The target was a BrnT family toxin from Caulobacterales.

Target sequence: MKVGFDPGKDASNRAKHGLSLADADLGDWKAAFIALDDRRDYGEFRWYAYLPIDGRVHVAIYTERGDVTWMISLRRANAREVRKYDELRRR

Starting binder sequence: MKKRKKRKRRYEEVFRKLLDEVKKEFGSEPLLSSLKISYPVVVDDDDDDGDDYFFVFVQFRASGKDAPILRRRFPRAVAELLKELKKRKW

The two are predicted to dock like this:
Amino acid sequence: MKVGFDPGKDASNRAKHGLSLADADLGDWKAAFIALDDRRDYGEFRWYAYLPIDGRVHVAIYTERGDVTWMISLRRANAREVRKYDELRRR
Amino acid sequence: MKKRKKRKRRYEEVFRKLLDEVKKEFGSEPLLSSLKISYPVVVDDDDDDGDDYFFVFVQFRASGKDAPILRRRFPRAVAELLKELKKRKW
């Protein structure tokens, strides 16, 4: 997959979450659950995904720019989000 | 009925119609070997006002050379159907 991001957002994500936005490319996107993030009017389609990376569920926020997955945020899922991911899997 | 129950009921009705439309459009697509569409999942955006947001999650597997394209296009197609159904009056 093609992953892109703003270098400034990547620096911020590393500072806040200890993860590079580039790490999304290591994710198991076949096992991901993807939703439209319509909590706000962002002026673009924004996606919210539960994404396993190295066996641990993450929350990925991104948009699509052409064939590039343009990353906005990447963090480890909290316990509540892990439970939601497990519930989605069992259905 | 409380505001939250009415909003949850409305999203469940939209979700049911979404499933019908997705099955009609993609139910026999041979490139999709696995398809999961969640029930509406509550996501709290701001606990202070008590409003809940309902996300519909999709997961699917696609086979063949078109799998990367379908991975991007299918969630968008589902999201576009969902947005259209939310605009309709029931």

All structures and outcomes described here were predicted by computation, and none was measured in an experiment.

The first variant made two swaps in the binder's second helix, proline 75 to phenylalanine and alanine 79 to glycine. Pro75 had rested against the target's Ile34 and Trp47, and Ala79 against its Leu36 and Trp47. The pair was predicted to stabilize the complex and became the parent sequence. Phe75 kept the proline's partners, while Gly79 only grazed the target. Nearby, binder Arg71 reached target Trp29, and binder Arg72 gained a salt bridge to target Glu64. An aromatic ring plausibly covered this hydrophobic patch better, and removing proline may have eased the helix, although the swaps were not tested separately.

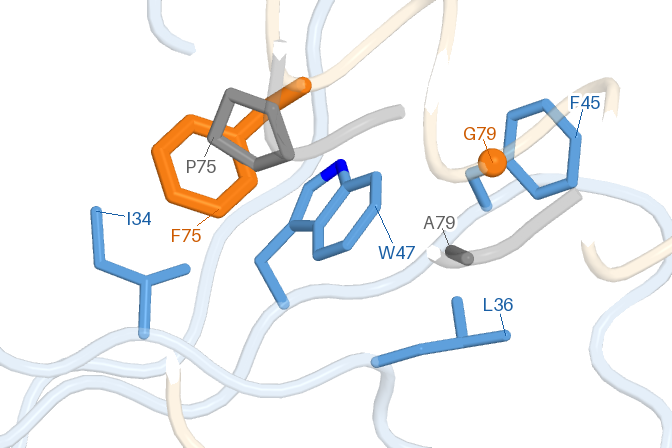
Proline 75 to phenylalanine and alanine 79 to glycine beside target Ile34, Leu36, Phe45 and Trp47, with old side chains gray, new ones orange and target residues blue. Only one of the repeated predictions is pictured each time, with dashes for its possible hydrogen bonds; a bond that most other predictions lack is treated as absent in the text.

Next came arginine 72 to phenylalanine with glycine 79 to threonine. Besides its salt bridge, Arg72 had hydrogen-bonded to the target's Thr69 and Asp67 backbone, whereas Gly79 lay at the fringe of target Phe45 and Trp47. The prediction was a sharply destabilized complex, with no reliable binding geometry. Phenylalanine cannot replace arginine's polar bonds, and threonine may have crowded the helix against the target.

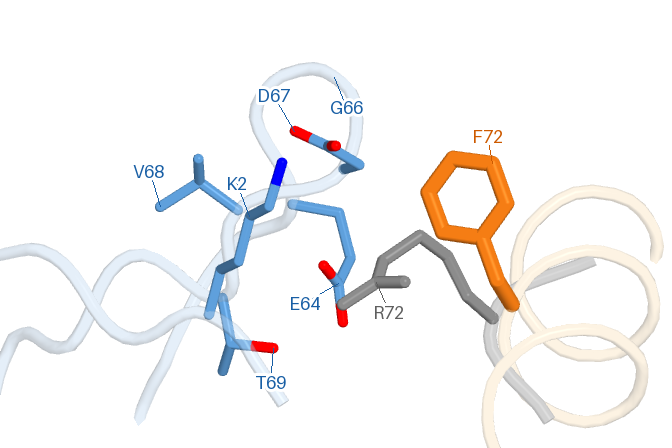
Arginine 72 to phenylalanine, overlaid on the parent's pose near target Glu64, Asp67 and Thr69.

Lysine 36 to histidine was combined with phenylalanine 75 to histidine. Lys36, in the binder's first strand, had touched target Phe33 and bonded to the target's Arg89 backbone, while Phe75 covered target Ile34 and Trp47. These swaps were predicted to destabilize the complex. His36 kept Phe33 and moved its bond to the target's Arg91 backbone. His75 left Trp47 and hydrogen-bonded to target Tyr62, probably a poor exchange for hydrophobic packing.

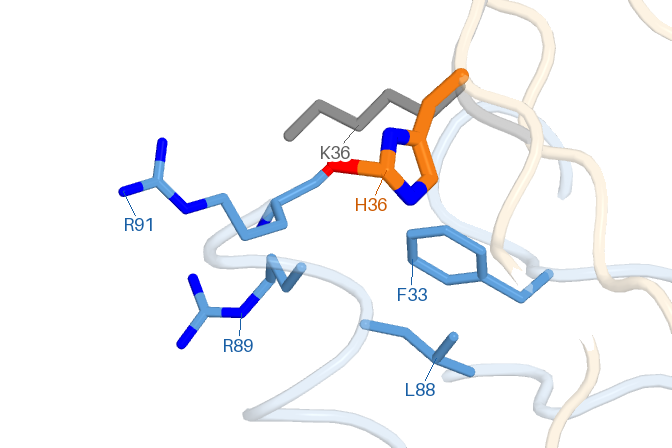
Lysine 36 to histidine near target Phe33, Arg89 and Arg91.

In the binder's second strand, tyrosine 53 to glutamine accompanied glutamine 59 to phenylalanine. Tyr53 had leaned on target Arg39, and Gln59 had touched the target's Ala31 and Phe33 while bonding to the Ala31 backbone. A large destabilization was predicted. Gln53 found no lasting partner, and Phe59 retained only Phe33. The loss of aromatic packing at one site and a hydrogen bond at the other could both have mattered.

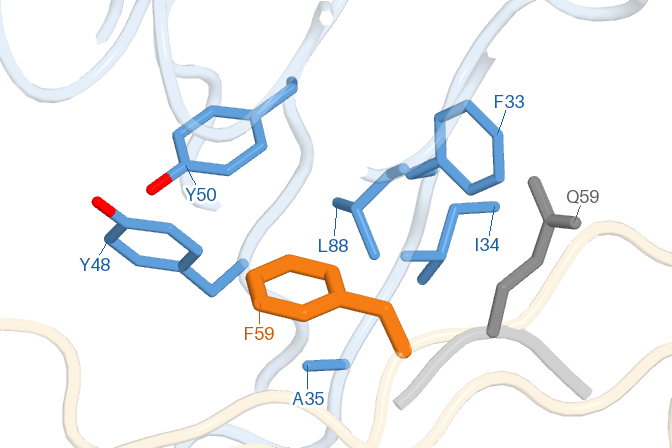
Glutamine 59 to phenylalanine near target Phe33, Ile34 and Ala35, with the old binder overlaid on the new pose.

Another variant carried valine 43 to isoleucine and arginine 72 to tryptophan. Val43, in the first strand, had contacted target Tyr48, and Arg72 had held its polar network around target Glu64. The complex was predicted to be much less stable. Ile43 made only glancing contacts, and Trp72 merely brushed Glu64. Bulk seemed no substitute for a positive charge beside this acidic part of the target.

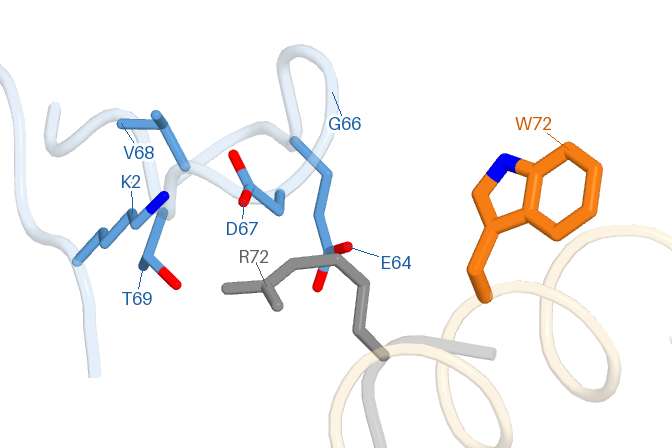
Arginine 72 to tryptophan near target Glu64, Asp67 and Thr69.

Arginine 61 to leucine was paired with phenylalanine 75 to tryptophan. Arg61 had sat near the like-charged target Lys30, and Phe75 on the target's Ile34 and Trp47. Together they were predicted to destabilize the complex. Leu61 removed the charge conflict and Trp75 kept both hydrophobic partners, but binder Arg71 lost target Trp29 and binder Arg72 lost target Thr69. The larger ring may have displaced the helix.

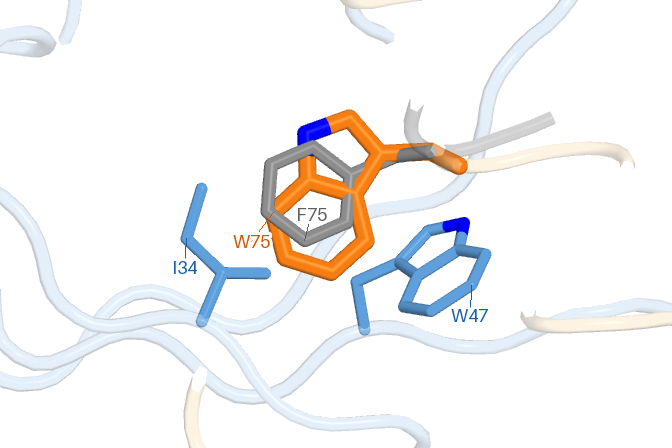
Phenylalanine 75 to tryptophan beside target Ile34 and Trp47.

Arginine 71 to lysine and arginine 72 to leucine altered neighbors that had touched, respectively, the target's Trp29 and its Glu64, Asp67 and Thr69. This variant was predicted to destabilize the complex severely. Lys71 took over a salt bridge to Glu64, while Leu72 made no sustained contact. A nearby positive charge apparently could not replace the arginines' packing and hydrogen bonds.

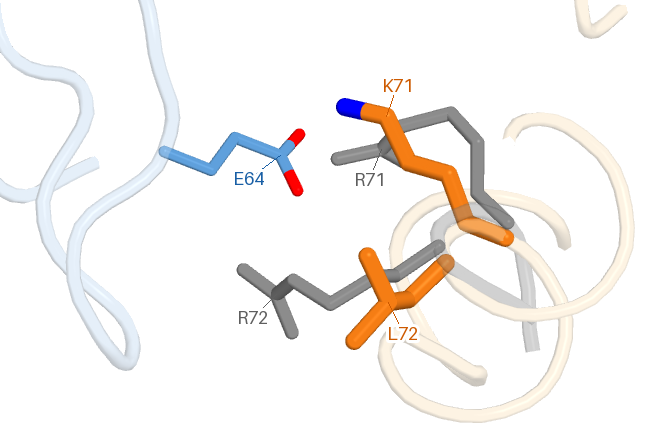
Arginine 71 to lysine and arginine 72 to leucine near target Glu64, with the old binder overlaid on the new pose.

Phenylalanine 75 to methionine came with lysine 83 to asparagine, further along the same helix. Phe75 had covered target Ile34 and Trp47, and Lys83 had lain against target Phe45. Predicted stability was essentially unchanged, and the parent sequence was kept. Met75 held the same partners, whereas Asn83 scarcely reached the target. This suggested that a flexible hydrophobic chain could serve at 75 and that the lysine contributed little.

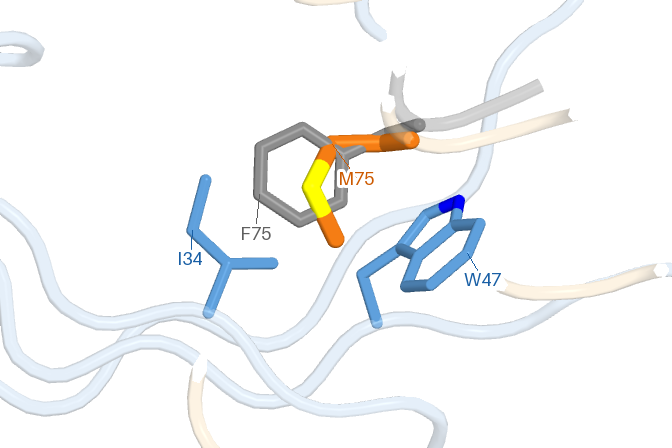
Phenylalanine 75 to methionine beside target Ile34 and Trp47.

Proline 40 to glycine, in the first strand, and aspartate 48 to tyrosine, in a loop, replaced binder residues that had no consistent target contact. They were predicted to stabilize the complex, and both entered the parent sequence. The new tyrosine lay against the target's Arg39 and Tyr48 and hydrogen-bonded to Arg39. Gly40 made little contact, but its strand rearranged, with binder Ser38 replacing Lys36 on target Phe33. Either the added aromatic surface or a freer backbone could have helped.

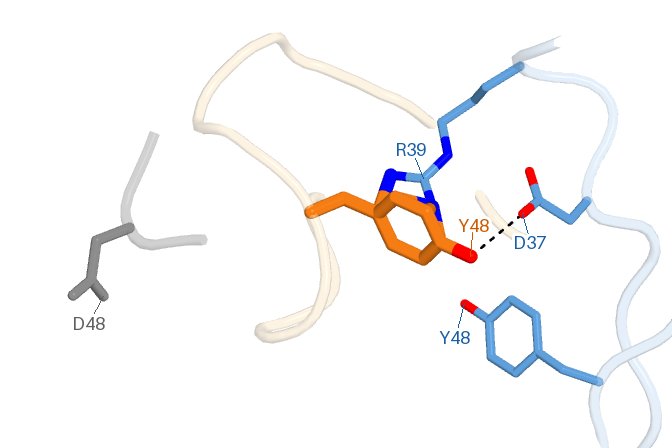
Aspartate 48 to tyrosine near target Asp37, Arg39 and Tyr48, with the old binder overlaid on the new pose.

Phenylalanine 57 to asparagine was tried with glutamate 80 to histidine. Phe57, in the second strand, had nestled among the target's Phe33, Ile34, Ala35, Tyr48, Tyr50 and Leu88, while Glu80 touched target Phe45. The swaps were predicted to destabilize the complex greatly, and no dependable pose emerged. A small polar amide in so hydrophobic a pocket was the likelier cause, though the histidine could not be cleared.

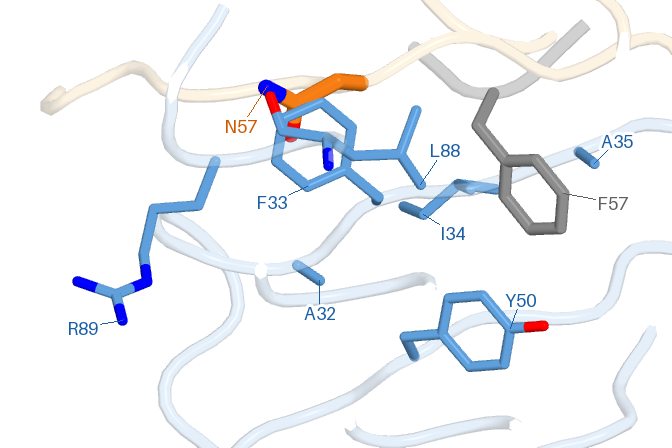
Phenylalanine 57 to asparagine, overlaid on the parent's pose near target Phe33, Ala35, Tyr50 and Leu88.

Valine 42 to phenylalanine and phenylalanine 55 to tryptophan enlarged a side chain on each strand. Val42 had touched target Lys84, and Phe55 the target's Ala35 and Arg39. A more stable complex was predicted, so this variant became the parent sequence. Phe42 spread across Lys84, Glu87 and Leu88 of a target helix, and Trp55 added target Asp37 and Tyr48 to its partners. Both rings probably buried more surface, including the nonpolar stems of charged side chains.

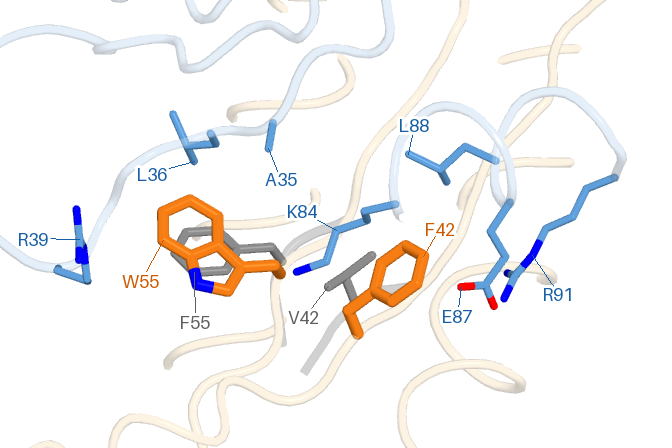
Valine 42 to phenylalanine and phenylalanine 55 to tryptophan near target Ala35, Arg39, Lys84, Glu87 and Leu88.

The following variant introduced valine 56 to tyrosine and glutamine 59 to tryptophan. Val56 had skimmed the target strand from Ile34 to Leu36, and Gln59 had bonded to the target's Ala31 backbone. The predicted destabilization was large. Tyr56 gained no real contact, and Trp59, like phenylalanine before it, touched only target Phe33. The site appeared to suit an amide able to bond to the backbone better than a bulky ring.

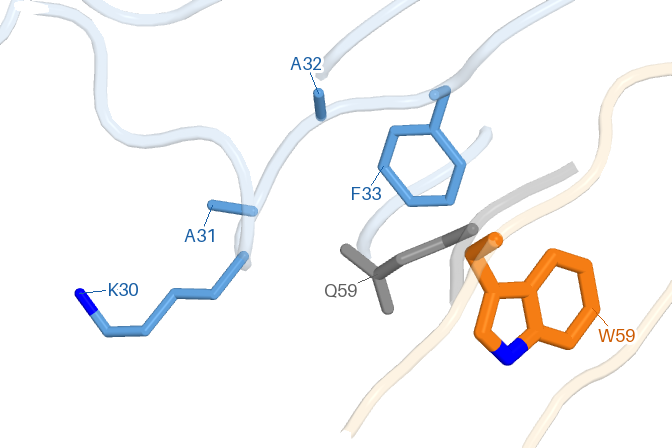
Glutamine 59 to tryptophan near target Ala31, Ala32 and Phe33.

Serine 38 to tryptophan was joined by lysine 86 to asparagine. Ser38 had touched target Phe33, and Lys86, on the second helix, had formed a salt bridge and a backbone hydrogen bond with target Asp38. The complex was predicted to lose stability. Trp38 reached target Arg91 as well as Phe33, but binder Phe42 came off the target helix, and Asn86 hardly met Asp38. Displaced packing or the lost lysine bonds could explain the result.

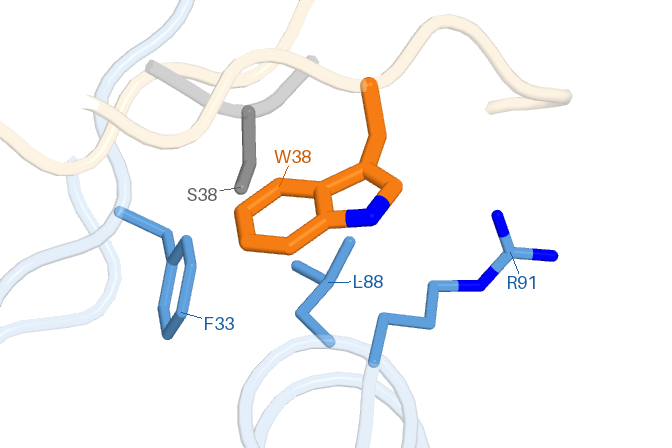
Serine 38 to tryptophan near target Phe33, Leu88 and Arg91, with the old binder overlaid on the new pose.

Aspartate 44 to glutamate and aspartate 46 to asparagine changed first-strand residues that had no persistent partner in the parent sequence. The pair was predicted to stabilize the complex and was carried forward. Glu44 formed a salt bridge with target Arg39, while Asn46 stayed out of contact and binder Lys86 lost its salt bridge. Glutamate's extra reach may have been responsible, as may reduced repulsion within this acidic stretch of the binder.

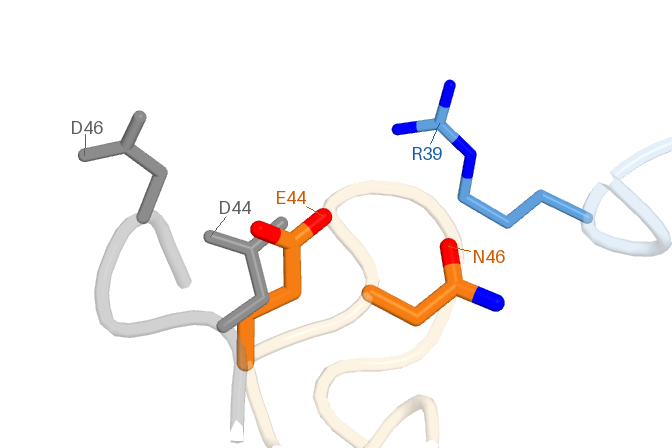
Aspartate 44 to glutamate and aspartate 46 to asparagine near target Arg39.

Arginine 71 to asparagine and phenylalanine 75 to glutamate replaced the helix residues resting on target Trp29 and on target Ile34 and Trp47. They were predicted to leave the complex far less stable. Asn71 lost touch with the target. Glu75 kept the old partners and bonded to target Tyr62, but it placed a negative charge on a hydrophobic patch and close to target Glu64, which was probably costly.

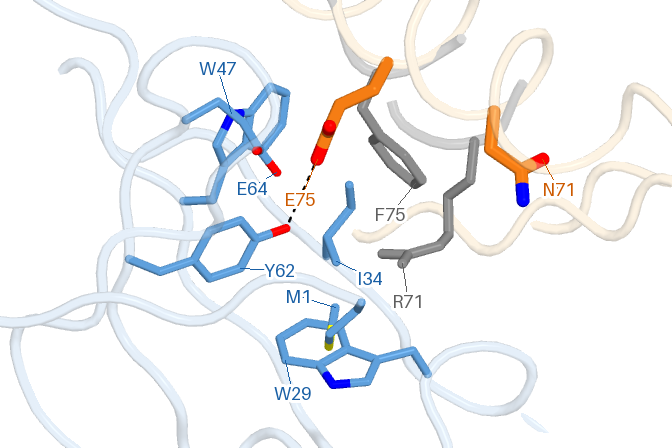
Arginine 71 to asparagine and phenylalanine 75 to glutamate near target Trp29, Ile34, Trp47, Tyr62 and Glu64.

Phenylalanine 42 to leucine came with valine 56 to alanine. Phe42 had covered the target's Lys84, Glu87 and Leu88, and Val56 had lightly touched the target strand around Ala35. Destabilization was predicted. Leu42 kept the same partners and Ala56 remained peripheral, so the contacts offered no clear explanation. The smaller side chains may simply have buried less surface.

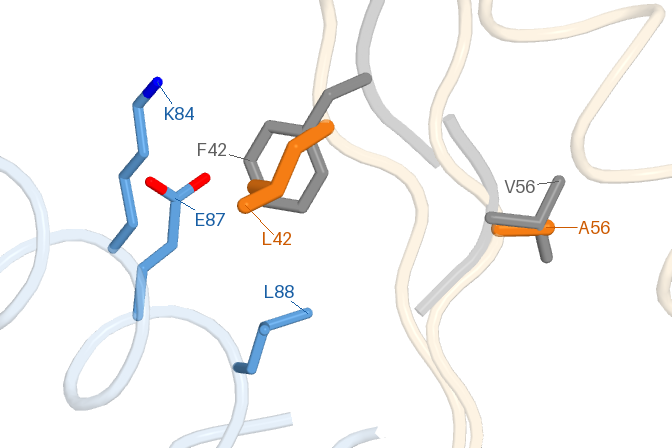
Phenylalanine 42 to leucine and valine 56 to alanine near target Lys84, Glu87 and Leu88.

Glycine 40 to valine was combined with phenylalanine 42 to arginine. Gly40 had lain at the edge of target Leu88 and Arg91, and Phe42 across the neighboring target helix. This variant was predicted to destabilize the complex. Val40 reached target Phe33, and Arg42 bonded to the Leu88 backbone but sat near the like-charged Arg91. Binder Glu44 also traded target Arg39 for Lys84. Charge repulsion and a shifted strand were plausible causes.

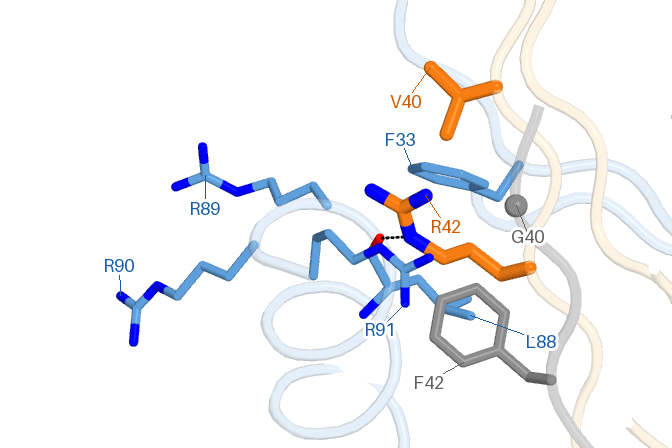
Glycine 40 to valine and phenylalanine 42 to arginine near target Phe33, Leu88 and Arg91, with the old binder overlaid on the new pose.

Tyrosine 39 to lysine accompanied arginine 72 to serine. Tyr39 had only brushed the target's Phe33, Leu88 and Arg91, whereas Arg72 still bonded to target Glu64 and the Asp67 backbone. The prediction was a steep loss of stability. Lys39 made a backbone hydrogen bond to Arg91, and binder Phe42 slipped off target Glu87 and Leu88. Ser72 hydrogen-bonded to Glu64, but probably lacked the reach and charge to replace arginine.

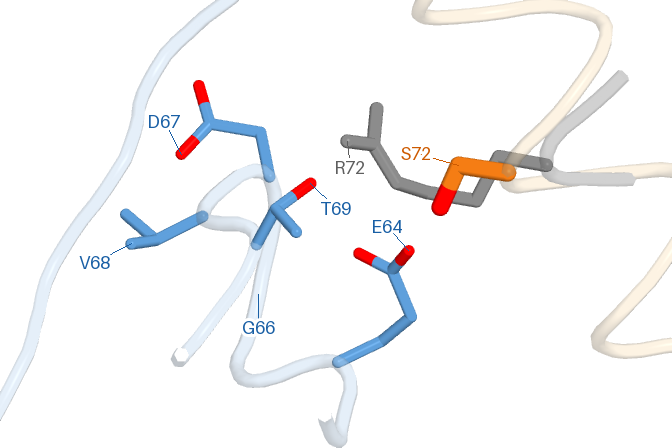
Arginine 72 to serine near target Glu64, Gly66 and Asp67.

Lysine 24 to glutamate, in the first helix, was paired with glutamine 59 to asparagine. Lys24 had no regular target contact, and Gln59 had lain along target Ala31 to Phe33, bonding to the Ala31 backbone. No appreciable change in stability was predicted, and the parent sequence stood. Glu24 remained unengaged, while Asn59 kept Phe33 and bonded to the target backbone at Lys30 and Ala32. The shorter amide seemed able to do the same job.

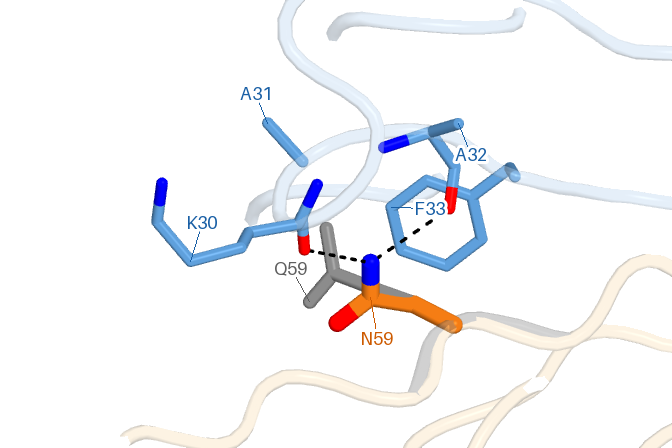
Glutamine 59 to asparagine near target Lys30, Ala31, Ala32 and Phe33.

The best design overall was the variant that introduced Glu44 and Asn46, and it also carried Gly40, Phe42, Tyr48, Trp55, Phe75 and Gly79. Its interface was modelled with confidence, and its complex was predicted to be far more stable than the starting one.

Final binder sequence: MKKRKKRKRRYEEVFRKLLDEVKKEFGSEPLLSSLKISYGVFVEDNDYDGDDYFWVFVQFRASGKDAPILRRRFFRAVGELLKELKKRKW

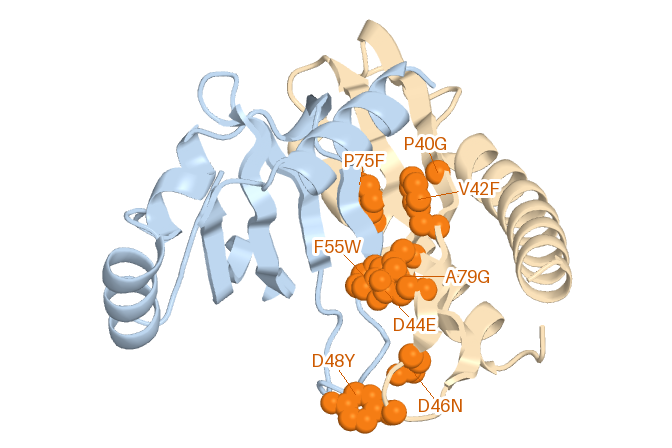
The whole final complex, with the target pale blue, the binder pale orange and side chains that differ from the start as orange spheres.

Although the swaps always came in pairs, the predictions favored a consistent pattern. The binder's second strand paired with the target through a backbone bond from Val58 to target Ile34. It called for aromatic side chains at 57, in the pocket around target Phe33 and Tyr50, and at 53 and 55, near target Arg39, with an amide at 59 to bond to the target backbone. Elsewhere in the binder, the models favored phenylalanine at 42 against the target helix, glutamate at 44 facing target Arg39, and tyrosine at 48, which ended up against target Arg40. On the second helix, they preferred arginine at 71 against target Trp29, arginine at 72 beside target Glu64 and Asp67, and phenylalanine or methionine at 75 over target Ile34 and Trp47.

The predictions argued against replacing binder Arg72, making 57 polar, putting a ring at 59, or placing a polar, acidic or oversized side chain at 75. They also disfavored variants with tryptophan at 38 or with leucine or arginine at 42.